Variants of a minibinder against a DUF4142 domain-containing protein

The target was a DUF4142 domain-containing protein from Alphaproteobacteria.

Target sequence: MLSFKTYQETEMKRKFLGSVVALALAAPVYAGEMLSDAQIIGIYSQVNSFDIETALLGELKGHSDDVRAIGSMVSGDHSGVRQAIHQLASEMGVQPVLPPARIEAAQDHDTVIMQLRGLEGAAFDAAYLRHEIAFHTAAIQAVEGLLIPEAEDPRLRAHFQAVLPAFYHHLEVNQKAAGTLGVSVD

Starting binder sequence: MTDEERRERRRELREELYEEAREYVKRFPDARRLAFYQRVVDIARSDDDLNFLGFLIRTLALASR

Predicted starting complex, target first:
Amino acid sequence: MLSFKTYQETEMKRKFLGSVVALALAAPVYAGEMLSDAQIIGIYSQVNSFDIETALLGELKGHSDDVRAIGSMVSGDHSGVRQAIHQLASEMGVQPVLPPARIEAAQDHDTVIMQLRGLEGAAFDAAYLRHEIAFHTAAIQAVEGLLIPEAEDPRLRAHFQAVLPAFYHHLEVNQKAAGTLGVSVD
Amino acid sequence: MTDEERRERRRELREELYEEAREYVKRFPDARRLAFYQRVVDIARSDDDLNFLGFLIRTLALASR
């Protein structure tokens, strides 16, 4: 039997390359069926929770002032967005549903968090910024290409449309910080 | 289990996790740990998702070493 640490390291290596793909995993599972509003809200809530945690690490461990400030802003923004979508779900009478396929996304996120916890200084900043750029790129693509088109309730589409500028801003500030710090994002 | 019993169990667990996190902060106080603790607590209190408290504890435990 693998030890707990060895098990996590093995899963980390296999799942790390799939962190960005975690947002795209909805496509294979749901290609033959449309997402319900409950499923859209569940996936969206999970995505926001992932970046709340990542951004909180940036705020706590960021070496540069830029990374710490970005972490503070991004964690707060995603927290507010998550609260807003849960309030909307309540008004819609919908309980969020997290499809089982999203377990893999949670494992991938835990891998990213473990890797970030193990880094310090400039190495932390570089890994953080690369992840946040990839994360927000994938999140914007998923919101625009999957969640908005499949949303049934117009209030849900309106929520996504209202939030998109903040997601683009998050992407922009992370890209700018990466440029300032000489972090390659390829 | 009734909805009220479920809510009470979550409240009790939240308070236990909150107290555990507070003990970590007391051992190694500094401005960033205090701010991080407060941020996660604020998020956890506005949400019925205990994962943030688990995240807090694991992160503070590593920072305490």
């Amino acid at each position: 039997m693998l030890s707990f640490k060895t098990y996590q390291e093995t899963e980390m290596k296999r799942k790390f390359l799939g962190s960005v793909v975690a947002l795209a995993l909805a496509a294979p599972v749901y290609a033959g069926e449309m997402l319900s509003d409950a499923q859209i809200i569940g996936i969206y809530s999970q995505v926001n929770s992932f970046d709340i945690e990542t951004a909180l690490l940036g705020e706590l461990k960021g070496h540069s002032d830029d990374v710490r400030a970005i972490g503070s802003m991004v964690s707060g923004d995603h927290s507010g967005v998550r609260q807003a979508i849960h309030q909307l779900a309540s008004e819609m009478g919908v309980q969020p549903v997290l499809p089982p396929a999203r377990i893999e996304a949670a494992q991938d996120h835990d891998t990213v968090i473990m890797q970030l916890r193990g880094l310090e200084g400039a190495a932390f900043d570089a890994a953080y910024l690369r992840h946040e750029i990839a994360f927000h790129t994938a999140a914007i693509q998923a919101v625009e290409g999957l969640l908005i088109p499949e949303a049934e309730d117009p209030r849900l589409r309106a929520h996504f449309q209202a939030v998109l500028p903040a997601f683009y801003h998050h992407l922009e500030v992370n890209q700018k910080a990466a440029g300032t710090l000489g972090v390659s994002v390829d | 289990m009734t909805d009220e019993e479920r809510r009470e169990r979550r409240r009790e667990l939240r308070e236990e996790l909150y107290e555990e996190a507070r003990e970590y902060v007391k051992r190694f106080p500094d401005a960033r740990r205090l701010a991080f603790y407060q941020r996660v607590v604020d998020i956890a209190r506005s949400d019925d998702d205990l994962n943030f408290l688990g995240f807090l504890i694991r992160t503070l435990a590593l920072a305490s070493r």

All structures and binding outcomes below were computed by a predictive model, and none was measured experimentally.

Round 1. R39N/V40I was expected to be a weaker binder than the starting design. Binder Arg39 had formed a salt bridge with target Glu59 and hydrogen bonds to target Ser75 and the Ser72 backbone, while binder Val40 had rested on target Leu56. The variant could not be placed reliably. Asparagine, short and neutral, probably could not replace arginine, although the extra bulk of Ile40 may also have mattered.

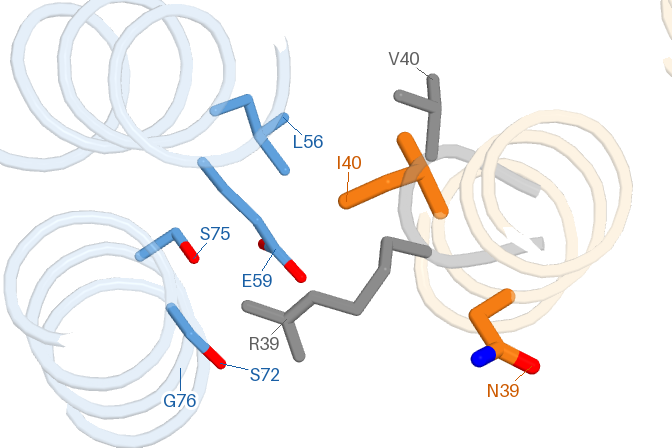
R39N/V40I laid onto the earlier pose, with old side chains gray, new ones orange, and target Leu56, Glu59, Ser72 and Ser75 blue. Here and below, any dashes link polar atoms that lie close in one sampled model; the description keeps to bonds found in a majority of the models.

Round 2. With R32L/R39N/R58D, computed binding went down from the start, and the binding mode became uncertain. Binder Arg32 had contacted target Leu60, Gly62 and Arg68, whereas binder Arg58 had no consistent partner. Loss of the binder's Arg39 network, shared with round 1, was a plausible cause but was not isolated.

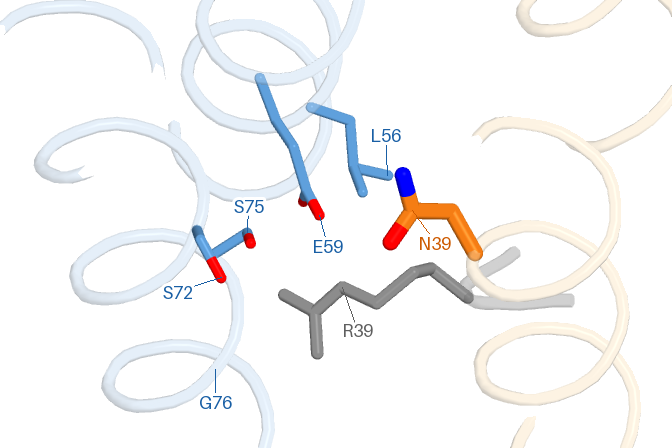
R39N superposed on the earlier pose, near target Glu59, Ser72 and Ser75.

Round 3. D47H/N51L/F52L was computed to be unfavorable relative to the start. Binder Asp47, in a loop, had paired with target Arg82, and binder Phe52 had lain against target Ser49, Ile52 and Arg82; binder Asn51 had made no lasting contact. No dependable complex emerged, but a mostly neutral histidine would presumably have lost the salt bridge.

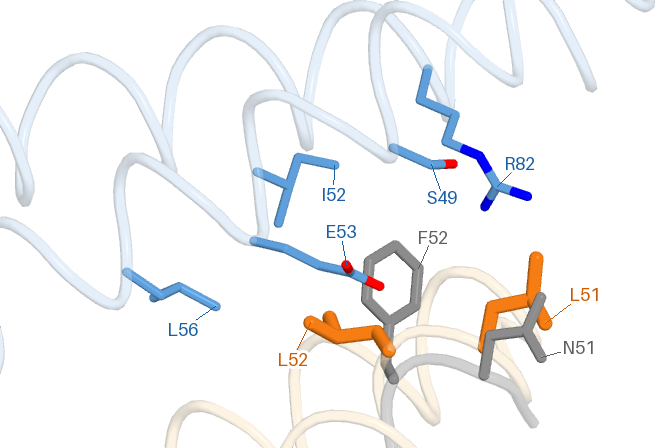
F52L and N51L with target Ser49, Ile52, Glu53 and Arg82.

Round 4. I43S/D49G/F52T lowered computed binding relative to the start. Binder Ile43 had packed against target Leu56 and Ser79, and binder Asp49 had formed a salt bridge with target Arg82. The swaps removed that charge and put small polar residues in place of Ile43 and Phe52, probably leaving too little nonpolar surface to bury. The new contacts could not be assigned.

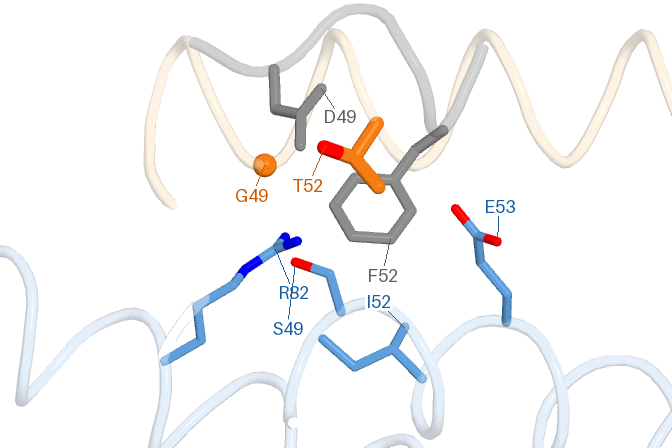
F52T and D49G beside target Ser49, Ile52, Glu53 and Arg82.

Round 5. I43T/T59Q was expected to be a weaker binder, so the start remained the running best. The variant's placement was uncertain. Because binder Thr59 had no regular partner, the likelier cause was I43T, which offered target Leu56 a smaller and more polar side chain.

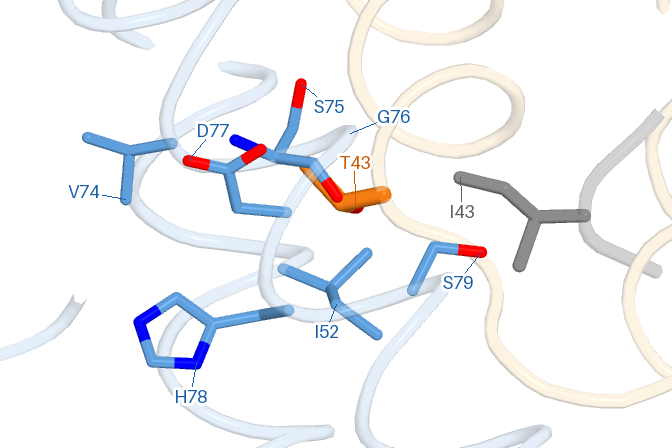
I43T overlaid on the earlier pose, near target Ile52, Gly76 and Ser79.

Round 6. D47E/F52L raised computed binding and became the running best. Binder Glu47 kept the salt bridge to target Arg82, and binder Leu52 sat against target Ile52 and Glu53, giving up the phenylalanine's contacts with Ser49 and Arg82. Among nearby adjustments, binder Ile43 exchanged target Ser79 for Ile52, and binder Arg39 moved a hydrogen bond from target Ser75 to Ser72. The longer acid or the smaller hydrophobe may have allowed a better fit, but their effects were not separated.

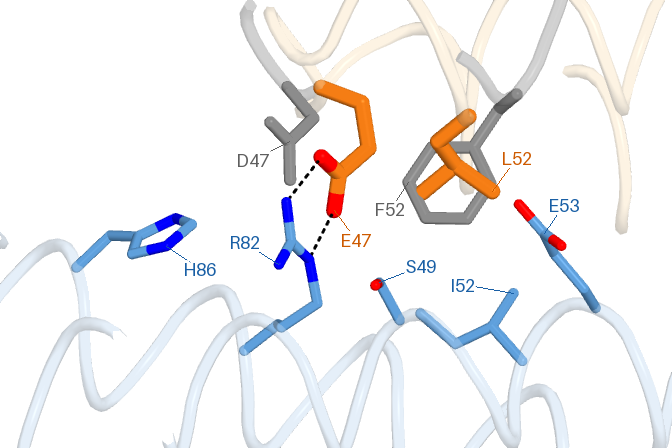
F52L and D47E with target Ile52, Glu53 and Arg82.

Round 7. Y24A/R32E/R58E was computed to be favorable, and all three swaps were carried forward. Binder Arg32 and Arg58 had stood close to target Arg68 and Arg117, respectively, and the glutamates turned both like-charge pairings into salt bridges. Binder position 24 had no stable contact before or after, and binder Asp49 lost its bridge to target Arg82. Better charge matching at one site or the other may have helped, though no swap could be credited alone.

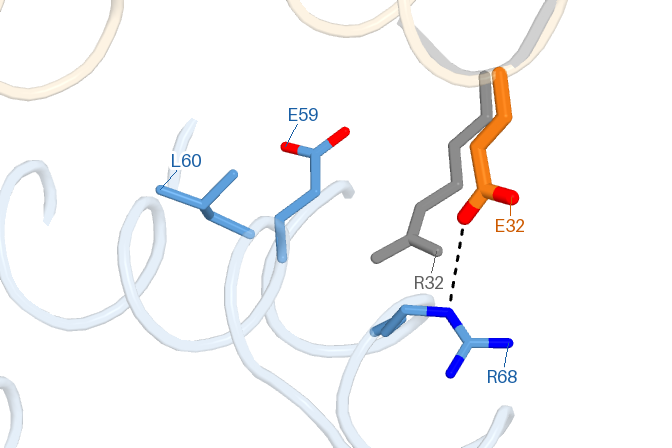
R32E beside target Glu59, Leu60 and Arg68.

Round 8. R39Y/I43Q was expected to be a much weaker binder than the running best, and gave no trustworthy complex. Tyrosine could not reproduce the salt bridge from binder Arg39 to target Glu59. Glutamine introduced an amide where binder Ile43 had met target Ile52, Leu56 and Ser79, probably a poor match for that largely nonpolar patch.

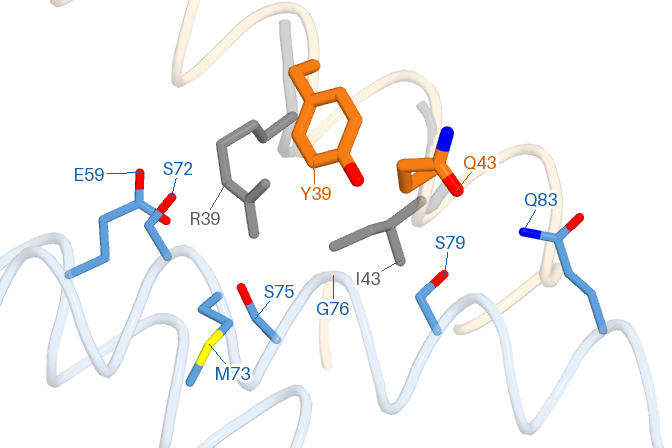
R39Y/I43Q laid onto the earlier pose, with target Glu59, Ser72, Ser79 and Gln83.

Round 9. E32R/E47T/L50I left computed binding about level and was not kept. Binder Arg32 again faced target Arg68 with a like charge, binder Thr47 formed a hydrogen bond to target Arg82 instead of a salt bridge, and binder position 50 remained without a regular partner. Binder Asp48 took up a bridge to Arg82 and binder Asp49 hydrogen-bonded to target Ser49, which may have offset any losses.

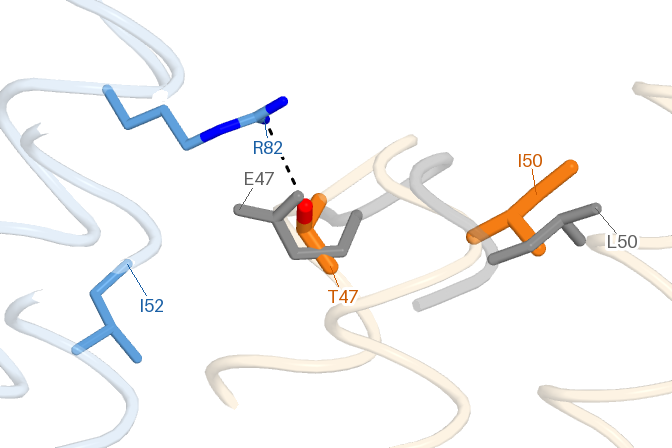
E47T and L50I with target Ile52 and Arg82.

Round 10. Under R39L/I43L/F55I, computed binding fell far below the running best. Binder Phe55 had spanned target Glu53, Leu56, Leu57, Ile113 and Arg117, a surface that isoleucine was probably too small to cover. The binder also lost its charge at position 39 and changed shape at 43, and without a reliable structure the damage could not be apportioned.

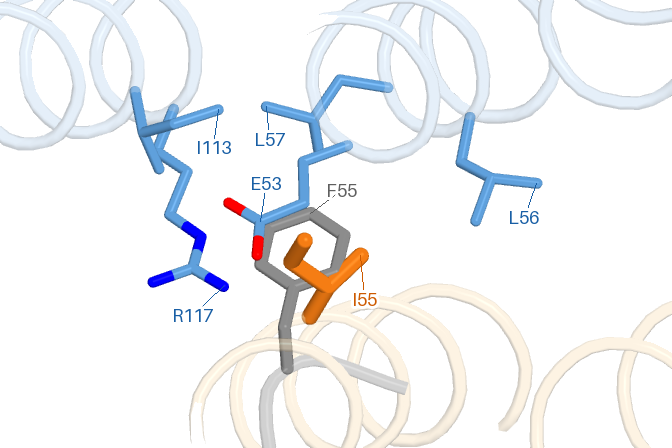
F55I superposed on the earlier pose, among target Glu53, Leu56, Leu57, Ile113 and Arg117.

Round 11. R39L/I43Y/E47M was computed to be strongly unfavorable and was dropped. Nonpolar residues replaced the binder's salt-bridge partners for target Glu59 and Arg82, and tyrosine may have been too bulky for the site binder Ile43 had filled. These remained inferences, since the binder's position was unresolved.

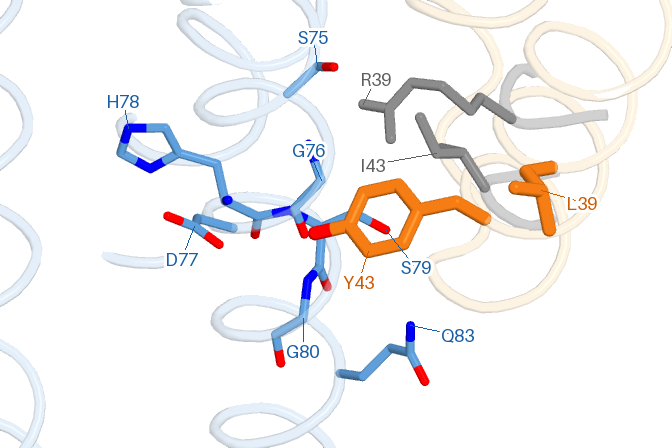
I43Y and R39L overlaid on the earlier pose, near target Ser75, Gly76, Ser79 and Gln83.

Round 12. F36Y/E47S/L62M was expected to be a far weaker binder than the running best. Binder Tyr36 kept the phenylalanine's packing against target Leu56, Glu59 and Leu60 and added a hydrogen bond to the Leu56 backbone. Binder Met62 engaged target Leu60 and Arg117 more fully than leucine had. However, binder Ser47 only grazed target Arg82, whose salt bridge passed to binder Asp48, and binder Arg39 lost its hydrogen bond to target Ser72. These mixed changes did not explain so large a drop.

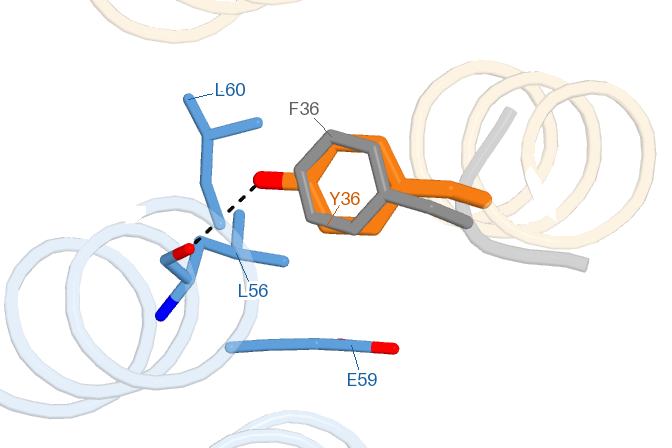
F36Y against target Leu56, Glu59 and Leu60.

Round 13. R39K/E47W sent computed binding sharply down, leaving the running best unchanged. Binder Lys39 held none of arginine's contacts, and binder Trp47 lay against target Arg82 and His86 without a salt bridge. The binder shifted: its Asp49 paired with target Arg82, but its Ile43 left target Ile52 and Leu56, and its Glu32 left target Arg68. Positive charge alone at position 39 may have been insufficient, though the tryptophan could also have driven the shift.

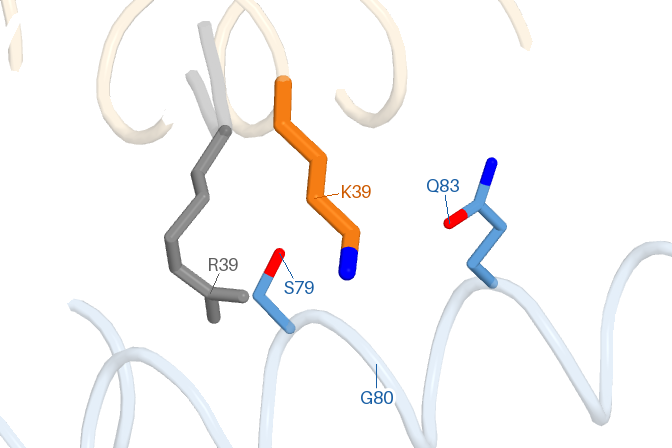
R39K with the old binder laid onto the new pose, near target Ser79, Gly80 and Gln83.

Round 14. I43T/L52T/F55R was computed to be highly unfavorable against the running best, and no credible binding mode was found. The three replaced binder residues had together covered target Ile52, Leu56, Leu57 and Ile113. Two threonines and a charged arginine presumably suited this hydrophobic surface poorly, and binder Arg55 may also have been repelled by target Arg117.

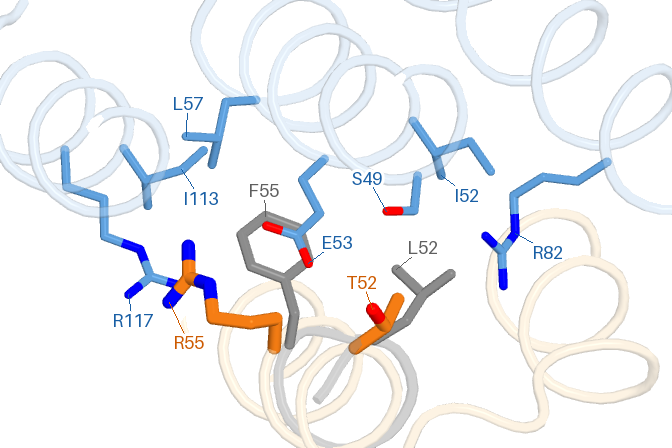
F55R and L52T superposed on the earlier pose, with target Ile52, Glu53, Leu57, Ile113 and Arg117.

Round 15. R39N/S46Y/E47Q brought computed binding down steeply and was discarded. Neutral amides replaced the binder's charged partners for target Glu59 and Arg82, and a large ring replaced binder Ser46, which had touched target Gln83. The geometry was too uncertain to interpret, but lost salt bridges, crowding or both were plausible causes.

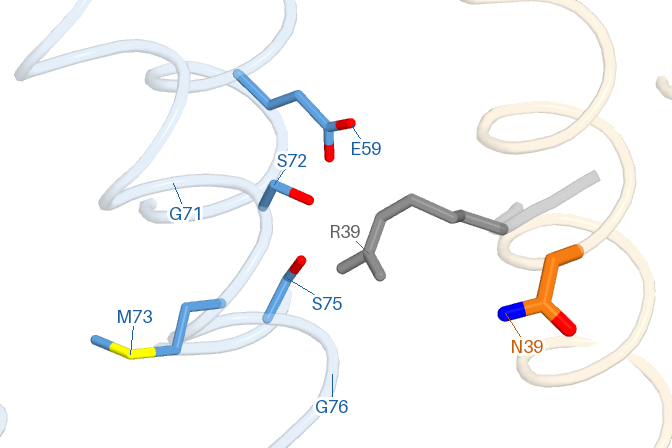
R39N laid onto the earlier pose, beside target Glu59, Ser72 and Ser75.

Round 16. E32R/N51G/T59V was expected to be a stronger binder and became the running best. Binder Arg32 packed against target Arg68 despite their like charges, replacing the salt bridge. Binder Gly51 lost the asparagine's faint contact with target Glu53, and binder Val59 brushed target Leu57 and Leu60, where threonine had brushed only Leu60. Binder Phe55 lost contact with target Arg117. A more nonpolar residue beside the leucines may have helped, but the contacts did not clearly explain the gain.

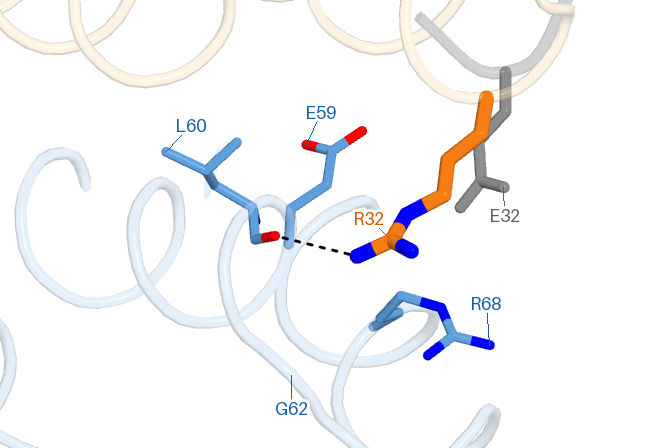
E32R with target Glu59, Leu60, Gly62 and Arg68.

The best design overall came from round 16. It differed from the start by Y24A/D47E/N51G/F52L/R58E/T59V, was expected to be a much stronger binder, and had a confidently predicted interface.

Final binder sequence: MTDEERRERRRELREELYEEAREAVKRFPDARRLAFYQRVVDIARSEDDLGLLGFLIEVLALASR

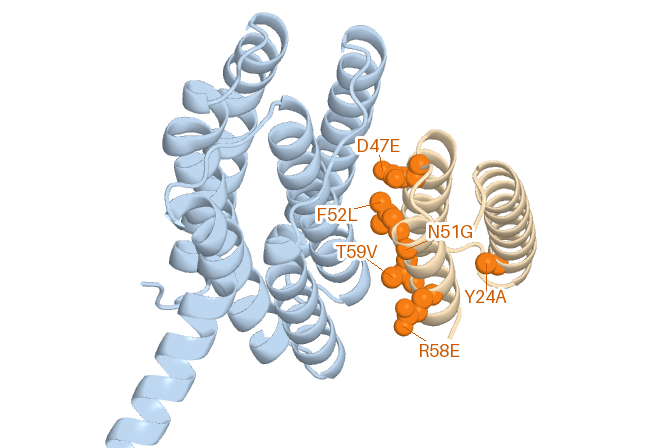
The final complex, with the target pale blue, the binder pale orange and side chains that differ from the start as orange spheres.

Overall, the predictions favored a hydrophobic center bordered by charged partners. Binder Phe36 and Ile43 on the second helix, with Leu52 and Phe55 on the third, covered target Ile52, Leu56, Leu57, Leu60 and Ile113, while binder Leu62 and Ala63 added packing at target Leu60. Around this center, they favored an arginine at binder position 39 to reach target Glu59 and Ser72, and glutamates at 47 and 58 for target Arg82 and Arg117, with binder Ser46 hydrogen-bonded to target Gln83. Binder position 32 accepted either charge, so its salt bridge to target Arg68 appeared dispensable.

The predictions argued against replacing binder Arg39, even with lysine, or binder Ile43 and Phe55, even with other hydrophobic residues. Variants with threonine at binder position 52 or tyrosine at 36 also fared poorly, and the acid at 47 was removed without predicted cost only once, when a neighboring aspartate took over its salt bridge. Because every round combined swaps, these preferences were inferred from patterns across variants.